The target is an HTH marR-type domain-containing protein.

Target sequence: MPDSSTQSPVSSLSTYQMNDSVGYLMSRVKSVMTNLVTQRTQEELGITGTQASMLFMIAVGKCSTAAELAREYGIDASAVTRLLDRVEKRGLLSRVRSIEDRRVVRLELTDEGRALAERLPPIFRSVLDQVLDGFTPEEVGFLKSMLRRILSNYCETAGGSIT

Starting nanobody, numbered sequentially along the chain: QVQLVESGGGLVQAGGSLRLSCTASGRGFRLIKTAWFRQAPGKERDRVSAIYAVPPGTWYHDSVKGRFTISRDNAKNTVYLQMNSLKPEDTAVYYCAAVYEDLEELFTLRLYWGQGTQVTVSS

The two are predicted to dock like this:
């Protein structure tokens, strides 16, 4: 008598429509944008797009610790530390112990790091202009609204705010 | 900070109607959506309906489609849930919840809850 593996031609893998998946499309768009940013930041600034993004988050005040960056990027703190070690060796940031809690290490940009971060918005804008070429302002607005709607569903189901 | 205040709950006989209101106060925020949830004793909190700000749109749980209607009055900063043809199964504490984008703090979405209002449907 055959077991279920010989009689079950329908598999969850074969019925999943990956090309039409919102999740897959979003992952591919993120990957393409990261690659485009990295091409520019590697050539012009000597850092990867992920490192650039982290410096930008520090520069604008969104993140100030490795733990905050880990949450922002969905990776563990050791991966953040490794990525930032090369940035620190370049003299772009420093680790400073918190006055309020000496066990907390804060990330601060050096003067060179801040100057480099100031060069990032034009690069980000250039990549966005490229990938959004031919979109109308209304289409871009609609896209932003849909992305915010997805995030709002996460707030409800995960029981919290996104900070 | 946003505060949400619900009103309009109460006791009603089966087949009756109630209109819940959820009024928001606060500034420095952009509304993304408002939703109504309900929680009966001993049960998990379930999403009943939602209304989205941009683009406008509504969503209803299958158990309330055709009986409940969600709407928004922008001038009053108030979302309504019109509940018709009420059944004993609709008995629960109803909560409004809203997700806002904080315009004063970068990259921040915030979820706010009201205190809840009791709806009791007697047979």
């Amino acid at each position: 008598m055959p077991d279920s593996s010989t009689q079950s031609p329908v598999s969850s893998l074969s019925t999943y429509q990956m090309n039409d998946s919102v999740g897959y499309l979003m992952s591919r768009v993120k990957s393409v944008m990261t690659n485009l940013v990295t091409q520019r930041t590697q050539e012009e600034l000597g850092i990867t797009g992920t490192q650039a993004s982290m410096l930008f988050m520090i520069a604008v005040g969104k993140c100030s610790t490795a733990a905050e960056l880990a949450r922002e990027y969905g990776i563990d703190a050791s991966a953040v530390t490794r990525l930032l070690d090369r940035v620190e060796k370049r003299g772009l940031l420093s680790r400073v112990r918190s006055i309020e809690d000496r066990r907390v290490v804060r990330l601060e940009l050096t003067d060179e790091g801040r100057a480099l971060a100031e060069r990032l918005p034009p690069i980000f804008r250039s990549v966005l202009d490229q990938v959004l070429d031919g979109f109308t302002p209304e289409e871009v607005g609609f896209l932003k609204s849909m992305l915010r709607r997805i995030l709002s569903n996460y707030c409800e189901t995960a029981g919290g705010s996104i900070t | 900070q946003v505060q949400l205040v619900e009103s309009g709950g109460g006791l009603v006989q089966a087949g009756g109607s109630l209109r819940l209101s959820c009024t928001a106060s606060g500034r420095g925020f952009r509304l993304i959506k408002t939703a109504w949830f309900r929680q009966a004793p001993g049960k998990e909190r379930d999403r009943v309906s939602a209304i989205y700000a941009v683009p406008p749109g509504t969503w209803y749980h299958d158990s309330v489609k055709g009986r409940f209607t969600i709407s928004r009055d922008n001038a009053k900063n108030t979302v309504y849930l019109q509940m018709n043809s009420l059944k004993p199964e609709d008995t629960a504490v109803y909560y409004c919840a809203a997700v806002y984008e904080d315009l004063e703090e970068l990259f921040t979405l915030r979820l706010y809850w009201g205190q809840g209002t009791q709806v009791t449907v007697s047979s």

All structures and binding effects here are computed rather than measured, so however plausible, they remain predictions.

Design 1 makes the change F107R in the binder's CDR3, where the phenylalanine rests against target K62. The predicted outcome is looser binding than the incumbent, which is the starting sequence. The variant has no reliable pose to inspect, but trading a hydrophobic ring for a positive charge beside a lysine is a plausible cause.

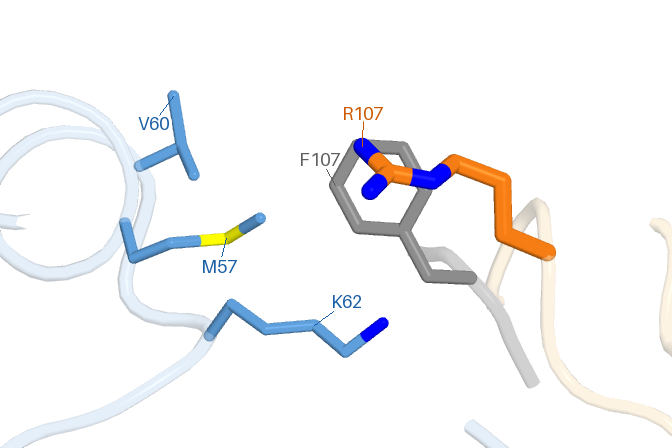
F107R with target M57, V60 and K62; in close-ups the old side chain is gray, the new one orange and target residues blue. Throughout, dashed lines are the polar contacts of just the one model drawn; the text follows the consensus of the predictions, so the two can differ.

Design 2 pairs V54W in CDR2 with L111F in CDR3. Binder V54 hydrogen-bonds through the backbone to target S145, and L111 lies against target C155 and G159. The variant will presumably bind on par with the incumbent. W54 packs against S145 and hydrogen-bonds to it, while F111 touches target E156, G159 and G160 and forms a backbone hydrogen bond with S161. Binder K33 loses its hydrogen bond to target S152. Both rings seem to fit, without net benefit, and neither is kept.

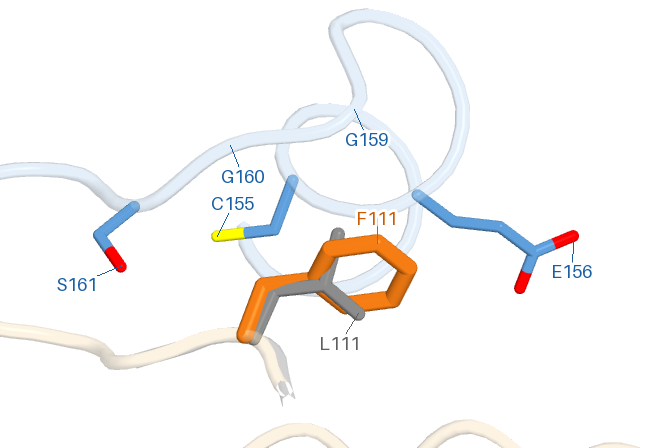
L111F with target C155, E156, G159, G160 and S161.

Design 3 combines R30K in CDR1 with L109F in CDR3. Binder R30 sits near the like-charged target R148. L109 contacts target L151, C155 and I162, and pairs backbone to backbone with I162. Predicted binding stays put. K30 preserves the charge conflict. F109 keeps L151 and I162, trades C155 for R148 and adds a backbone hydrogen bond to target S161, while the bond from binder K33 to target S152 again disappears. These conservative changes may simply leave the chemistry too similar to matter, and the incumbent stays.

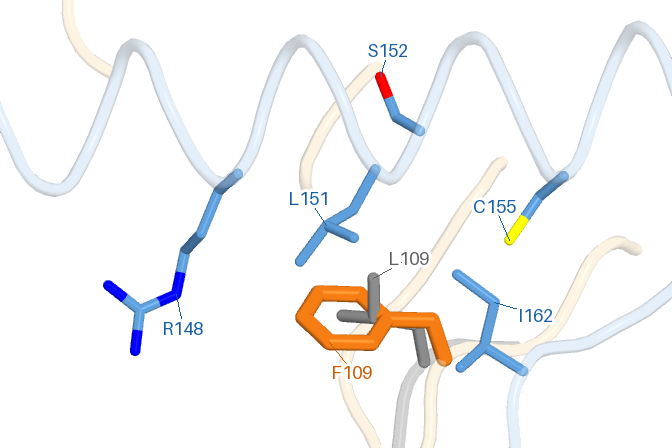
L109F with target R148, L151, S152, C155 and I162.

Design 4 carries L106P and L111V, both in CDR3. Binder L106 leans on target V60, and L111 on C155 and G159. The affinity prediction shows no real departure from the incumbent. P106 has no persistent contact, and V111 touches target C155 and G160. Unless the changes offset each other, the leucine at 106 probably contributes little. Neither change is retained.

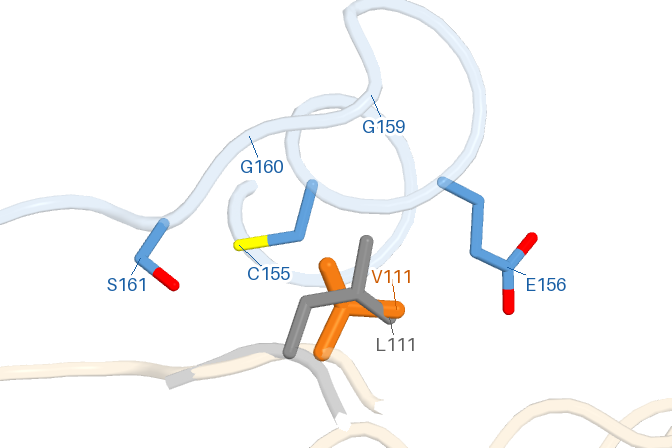
L111V with target C155, E156, G159, G160 and S161.

Design 5 introduces V54D and V99L. Binder V54 has its backbone bond to target S145, and V99, in CDR3, sits against the helical target residues S152 and C155. Modelled binding after these changes is worse than the incumbent's. No dependable pose emerges. Either a partly buried charge at 54 or crowding at 99 could be responsible.

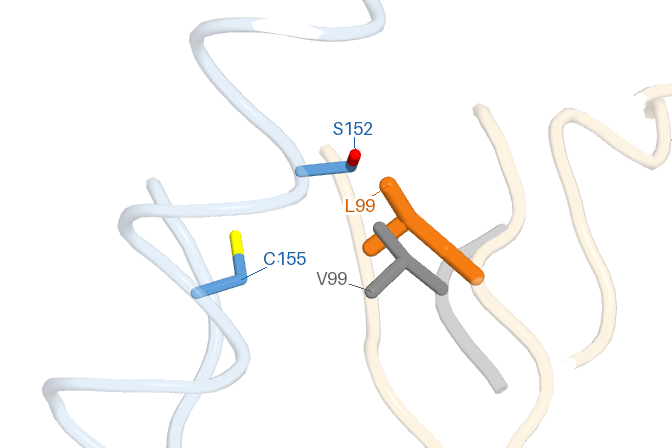
V99L with target S152 and C155.

Design 6 is L111K, replacing the binder leucine that covers target C155 and G159. The predicted outcome is a looser binder than the incumbent, with no trustworthy pose. Phenylalanine and valine are tolerated here in paired changes, so the position appears to accept different hydrophobic sizes more readily than a lysine's charge.

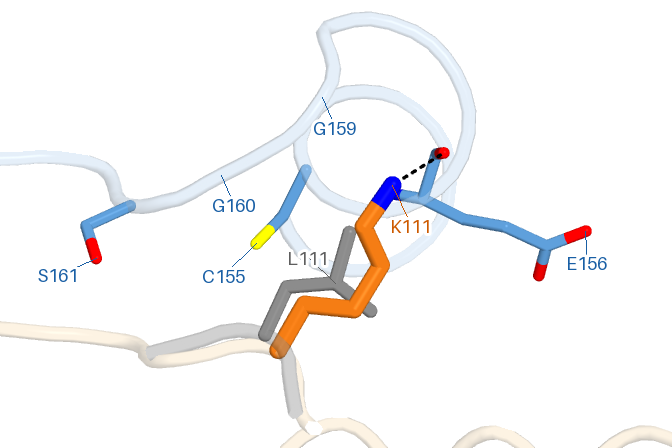
L111K with target C155, E156, G159, G160 and S161.

Design 7 brings together V54F and L106F. The binder's valine has the backbone bond to target S145, and its leucine touches target V60. This variant is expected to bind more strongly and becomes the incumbent. F54 packs against S145 in place of the hydrogen bond, and F106 lies on V60. Broader rings may bury more surface at these separate patches, though the gain cannot be assigned to either one.

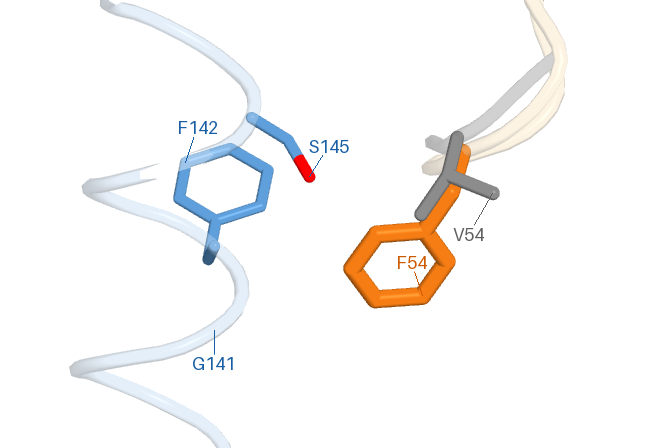
V54F with target G141, F142 and S145.

Design 8 reverses two CDR3 charges with E105K and R110E. Binder E105 has no lasting target contact, and R110 only grazes S161 and T163 in the target's C-terminal tail. Predicted binding goes up, and both changes pass into the incumbent. K105 still has no regular partner, while E110 settles against S161. A better fit to the tail or a shift in the loop's own electrostatics could help, but the contacts do not settle which change matters.

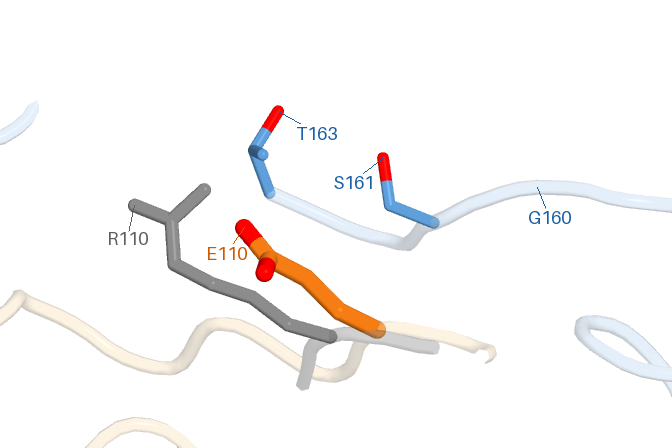
R110E with target G160, S161 and T163.

Design 9 tests V99F on its own, at the binder valine facing target S152 and C155. Computed affinity declines from the incumbent's. F99 reaches the same residues, but binder I32 loses target S152, and binder L111 loses both its packing on C155 and its backbone pairing with G160. The ring probably props the surfaces apart, which would also fit the result for the pair containing V99L.

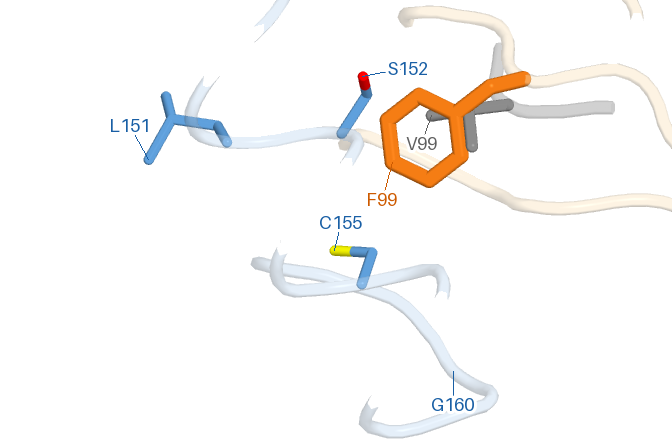
V99F with target L151, S152, C155 and G160.

Design 10 is F106W. In the incumbent, binder F106 spans target V60 at a helix end and the adjoining loop residues G61 and K62. Predicted binding after the change is on par with the incumbent's. W106 holds V60 and K62 but not G61. The patch seems to accept a larger ring without rewarding it, and phenylalanine stays.

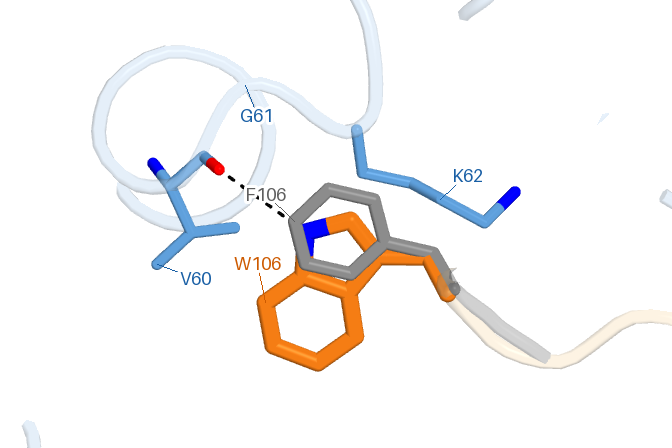
F106W with target V60, G61 and K62.

Design 11 is F106E, at the same binder ring over target V60, G61 and K62. The predicted outcome is a far looser binder than the incumbent. E106 finds no stable partner, not even K62. Binder I32 and L111 lose their packing on target S152 and C155 respectively, although binder E101 gains packing on R148. Since proline is tolerated in an earlier pair, the cost likely reflects an acid poorly suited to this patch as well as the missing ring.

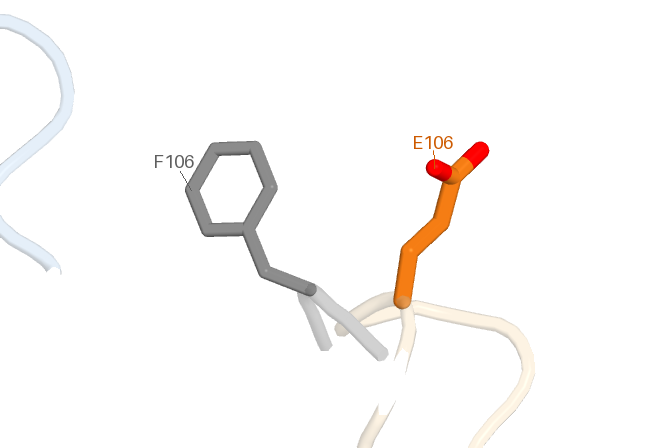
F106E, with the old binder laid onto the new pose and no target residue close enough to draw.

Design 12 joins F54V with V99G. Binder F54 rests on target S145, and V99 on S152 and C155. The variant will presumably bind much more weakly than the incumbent. V54 touches target F142 and S145 and regains its backbone bond, but G99 hardly reaches S152. Binder P55 loses its backbone bond to target R149, while binder R30 and I32 pick up R148 and R149 respectively. A cavity at 99 is a likely contributor, though the simultaneous loss of the ring at 54 prevents a clean attribution.

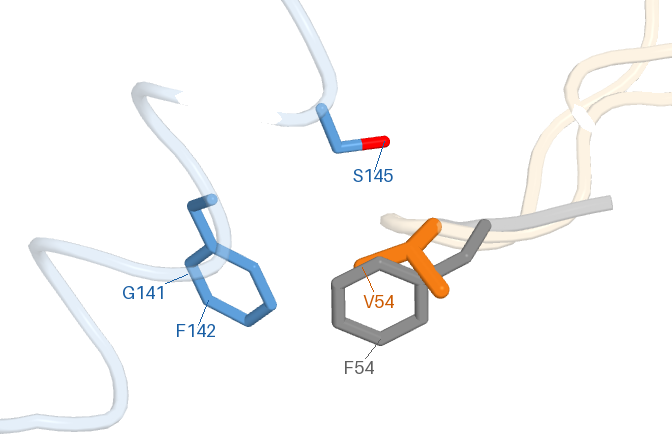
F54V with target G141, F142 and S145.

Design 13 makes Y52N in CDR2, where the binder tyrosine lies against target R149. Predicted binding goes down. N52 still touches R149, and binder F54 gains a backbone bond to target S145, but binder P55 loses its contact with M146 and its backbone bond to R149. The tyrosine may both give the arginine a flat surface and hold the neighbouring loop in place.

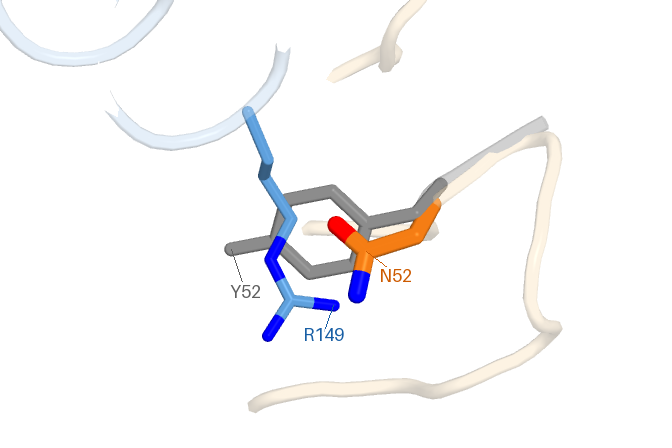
Y52N with target R149.

Design 14 applies Y52V and P55L. Binder Y52 contacts target R149, while P55 nestles against F142 and M146 and has the backbone bond to R149. The affinity prediction falls below the incumbent's. V52 keeps R149, and L55 touches target S145 and M146 but lacks the F142 contact and the hydrogen bond. Binder F54 comes off S145 and L111 off C155, while binder R30 gains packing on R148. Losing the aromatic ring, the proline's rigidity or both may unseat CDR2.

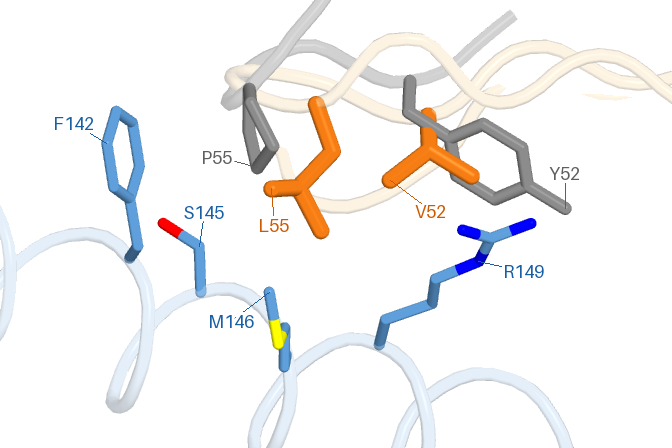
P55L and Y52V with target F142, S145, M146 and R149.

Design 15 is F107W. In the current incumbent, binder F107 rests on target L151. Modelled binding after the change is worse than the incumbent's. W107 touches both L151 and I162, and binder E101 gains packing on target R148. The added contacts do not explain the decline, though the bulkier indole may fit less comfortably.

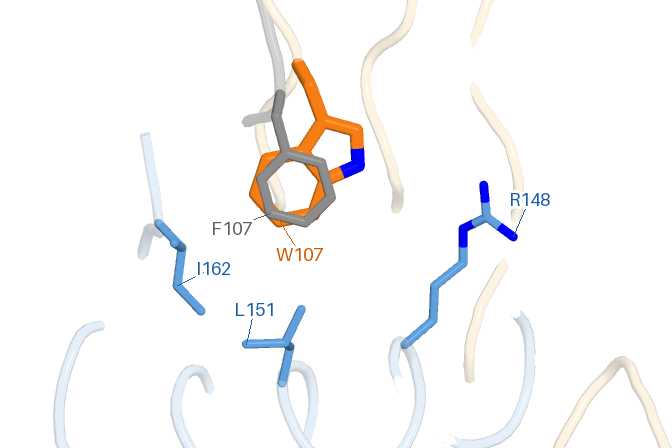
F107W with target R148, L151 and I162.

Design 16 makes R30E, at the binder arginine that lies near target R148. The predicted outcome is a tighter binder, and it takes over as the incumbent. E30 makes no consistent contact. Binder F107 now packs against R148, and binder I32 loses target S152. With no new salt bridge, relief of repulsion is the likely reason, consistent with the lack of gain from the pair containing R30K.

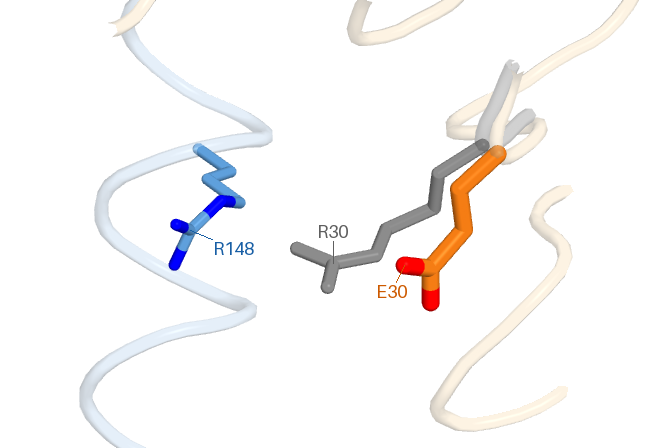
R30E with target R148.

Design 17 adds a hydroxyl to each of two binder rings with F54Y and F107Y. F54 lies on target S145, and F107 among R148, L151 and I162. The variant is expected to bind far more weakly than the incumbent. Y54 stays on S145, but Y107 only brushes target K62, I162 and T163, and binder F106 lifts off V60 and G61. The disruption centres on CDR3, suggesting that the site around 107 resists a polar group, although the two changes are not separated.

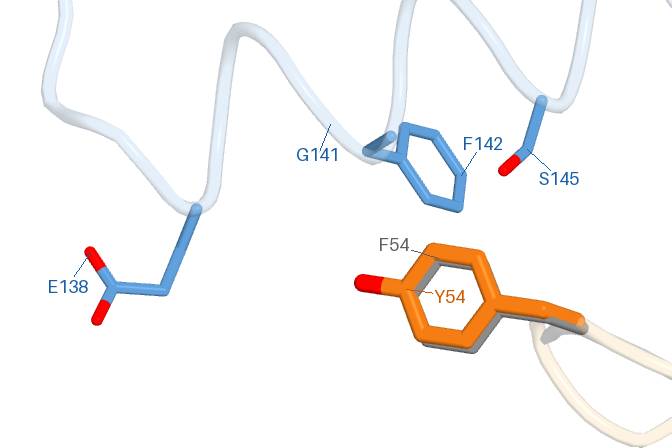
F54Y with target E138, G141, F142 and S145.

Design 18 places two acids in CDR3 with F106D and T108D. Binder F106 covers target V60, G61 and K62, and T108 skims I162 and T163. Predicted binding drops sharply, and no credible pose is found. The result echoes F106E and suggests again that an acid cannot stand in for the ring, though D108 may add its own penalty.

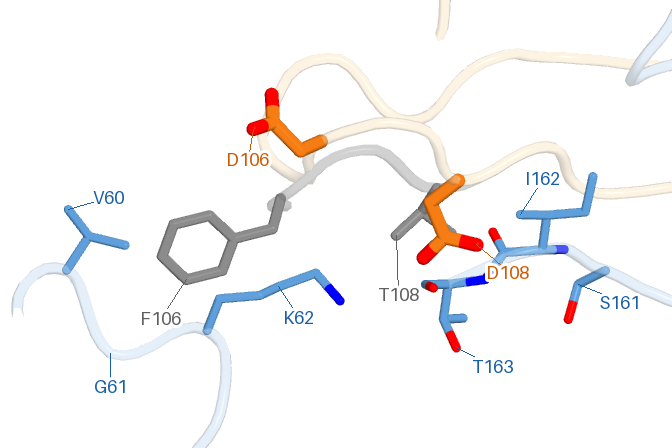
F106D and T108D laid onto the earlier design's pose, with target V60, G61, K62, S161, I162 and T163.

The best overall is design 16, which carries R30E, V54F, E105K, L106F and R110E. It is predicted to bind far better than the starting nanobody, and its modelled interface is moderately confident.

Final sequence: QVQLVESGGGLVQAGGSLRLSCTASGRGFELIKTAWFRQAPGKERDRVSAIYAFPPGTWYHDSVKGRFTISRDNAKNTVYLQMNSLKPEDTAVYYCAAVYEDLEKFFTLELYWGQGTQVTVSS

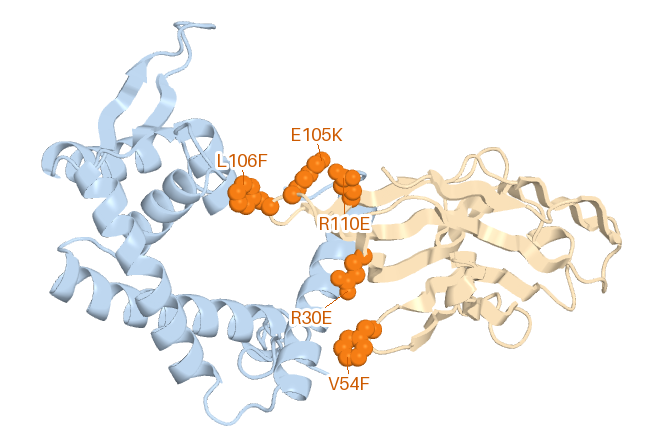
The final complex, with the target pale blue, the binder pale orange and side chains that differ from the start as orange spheres.

The predictions favor a binder that follows the target's helical stretch from F142 to E156, pairs with its tail and covers the V60 to K62 patch. Along the helix, they favor binder Y52 against R149, P55 against F142 and M146, and F54 on S145, the last supported only by paired changes. Valine suits binder position 99, facing target S152 and C155, where variants with larger or smaller residues all fare worse. Polar anchors remain in the final model, though none is tested by a change: binder K33 and R47 form salt bridges with target E156, and binder E101 with R148.

In CDR3, the predictions favor an aromatic ring at 106 and phenylalanine specifically at 107, against target R148, L151 and I162. Hydrophobic side chains suit binder 109 and 111, whose backbones pair with target I162 and G160. Glutamate is preferred to arginine at binder 30, near target R148, and binder K105 and E110 are favored as a pair. The changes to avoid, on these predictions, are acids at 106, lysine at 111, bulkier or more polar residues at 107, and small replacements for Y52.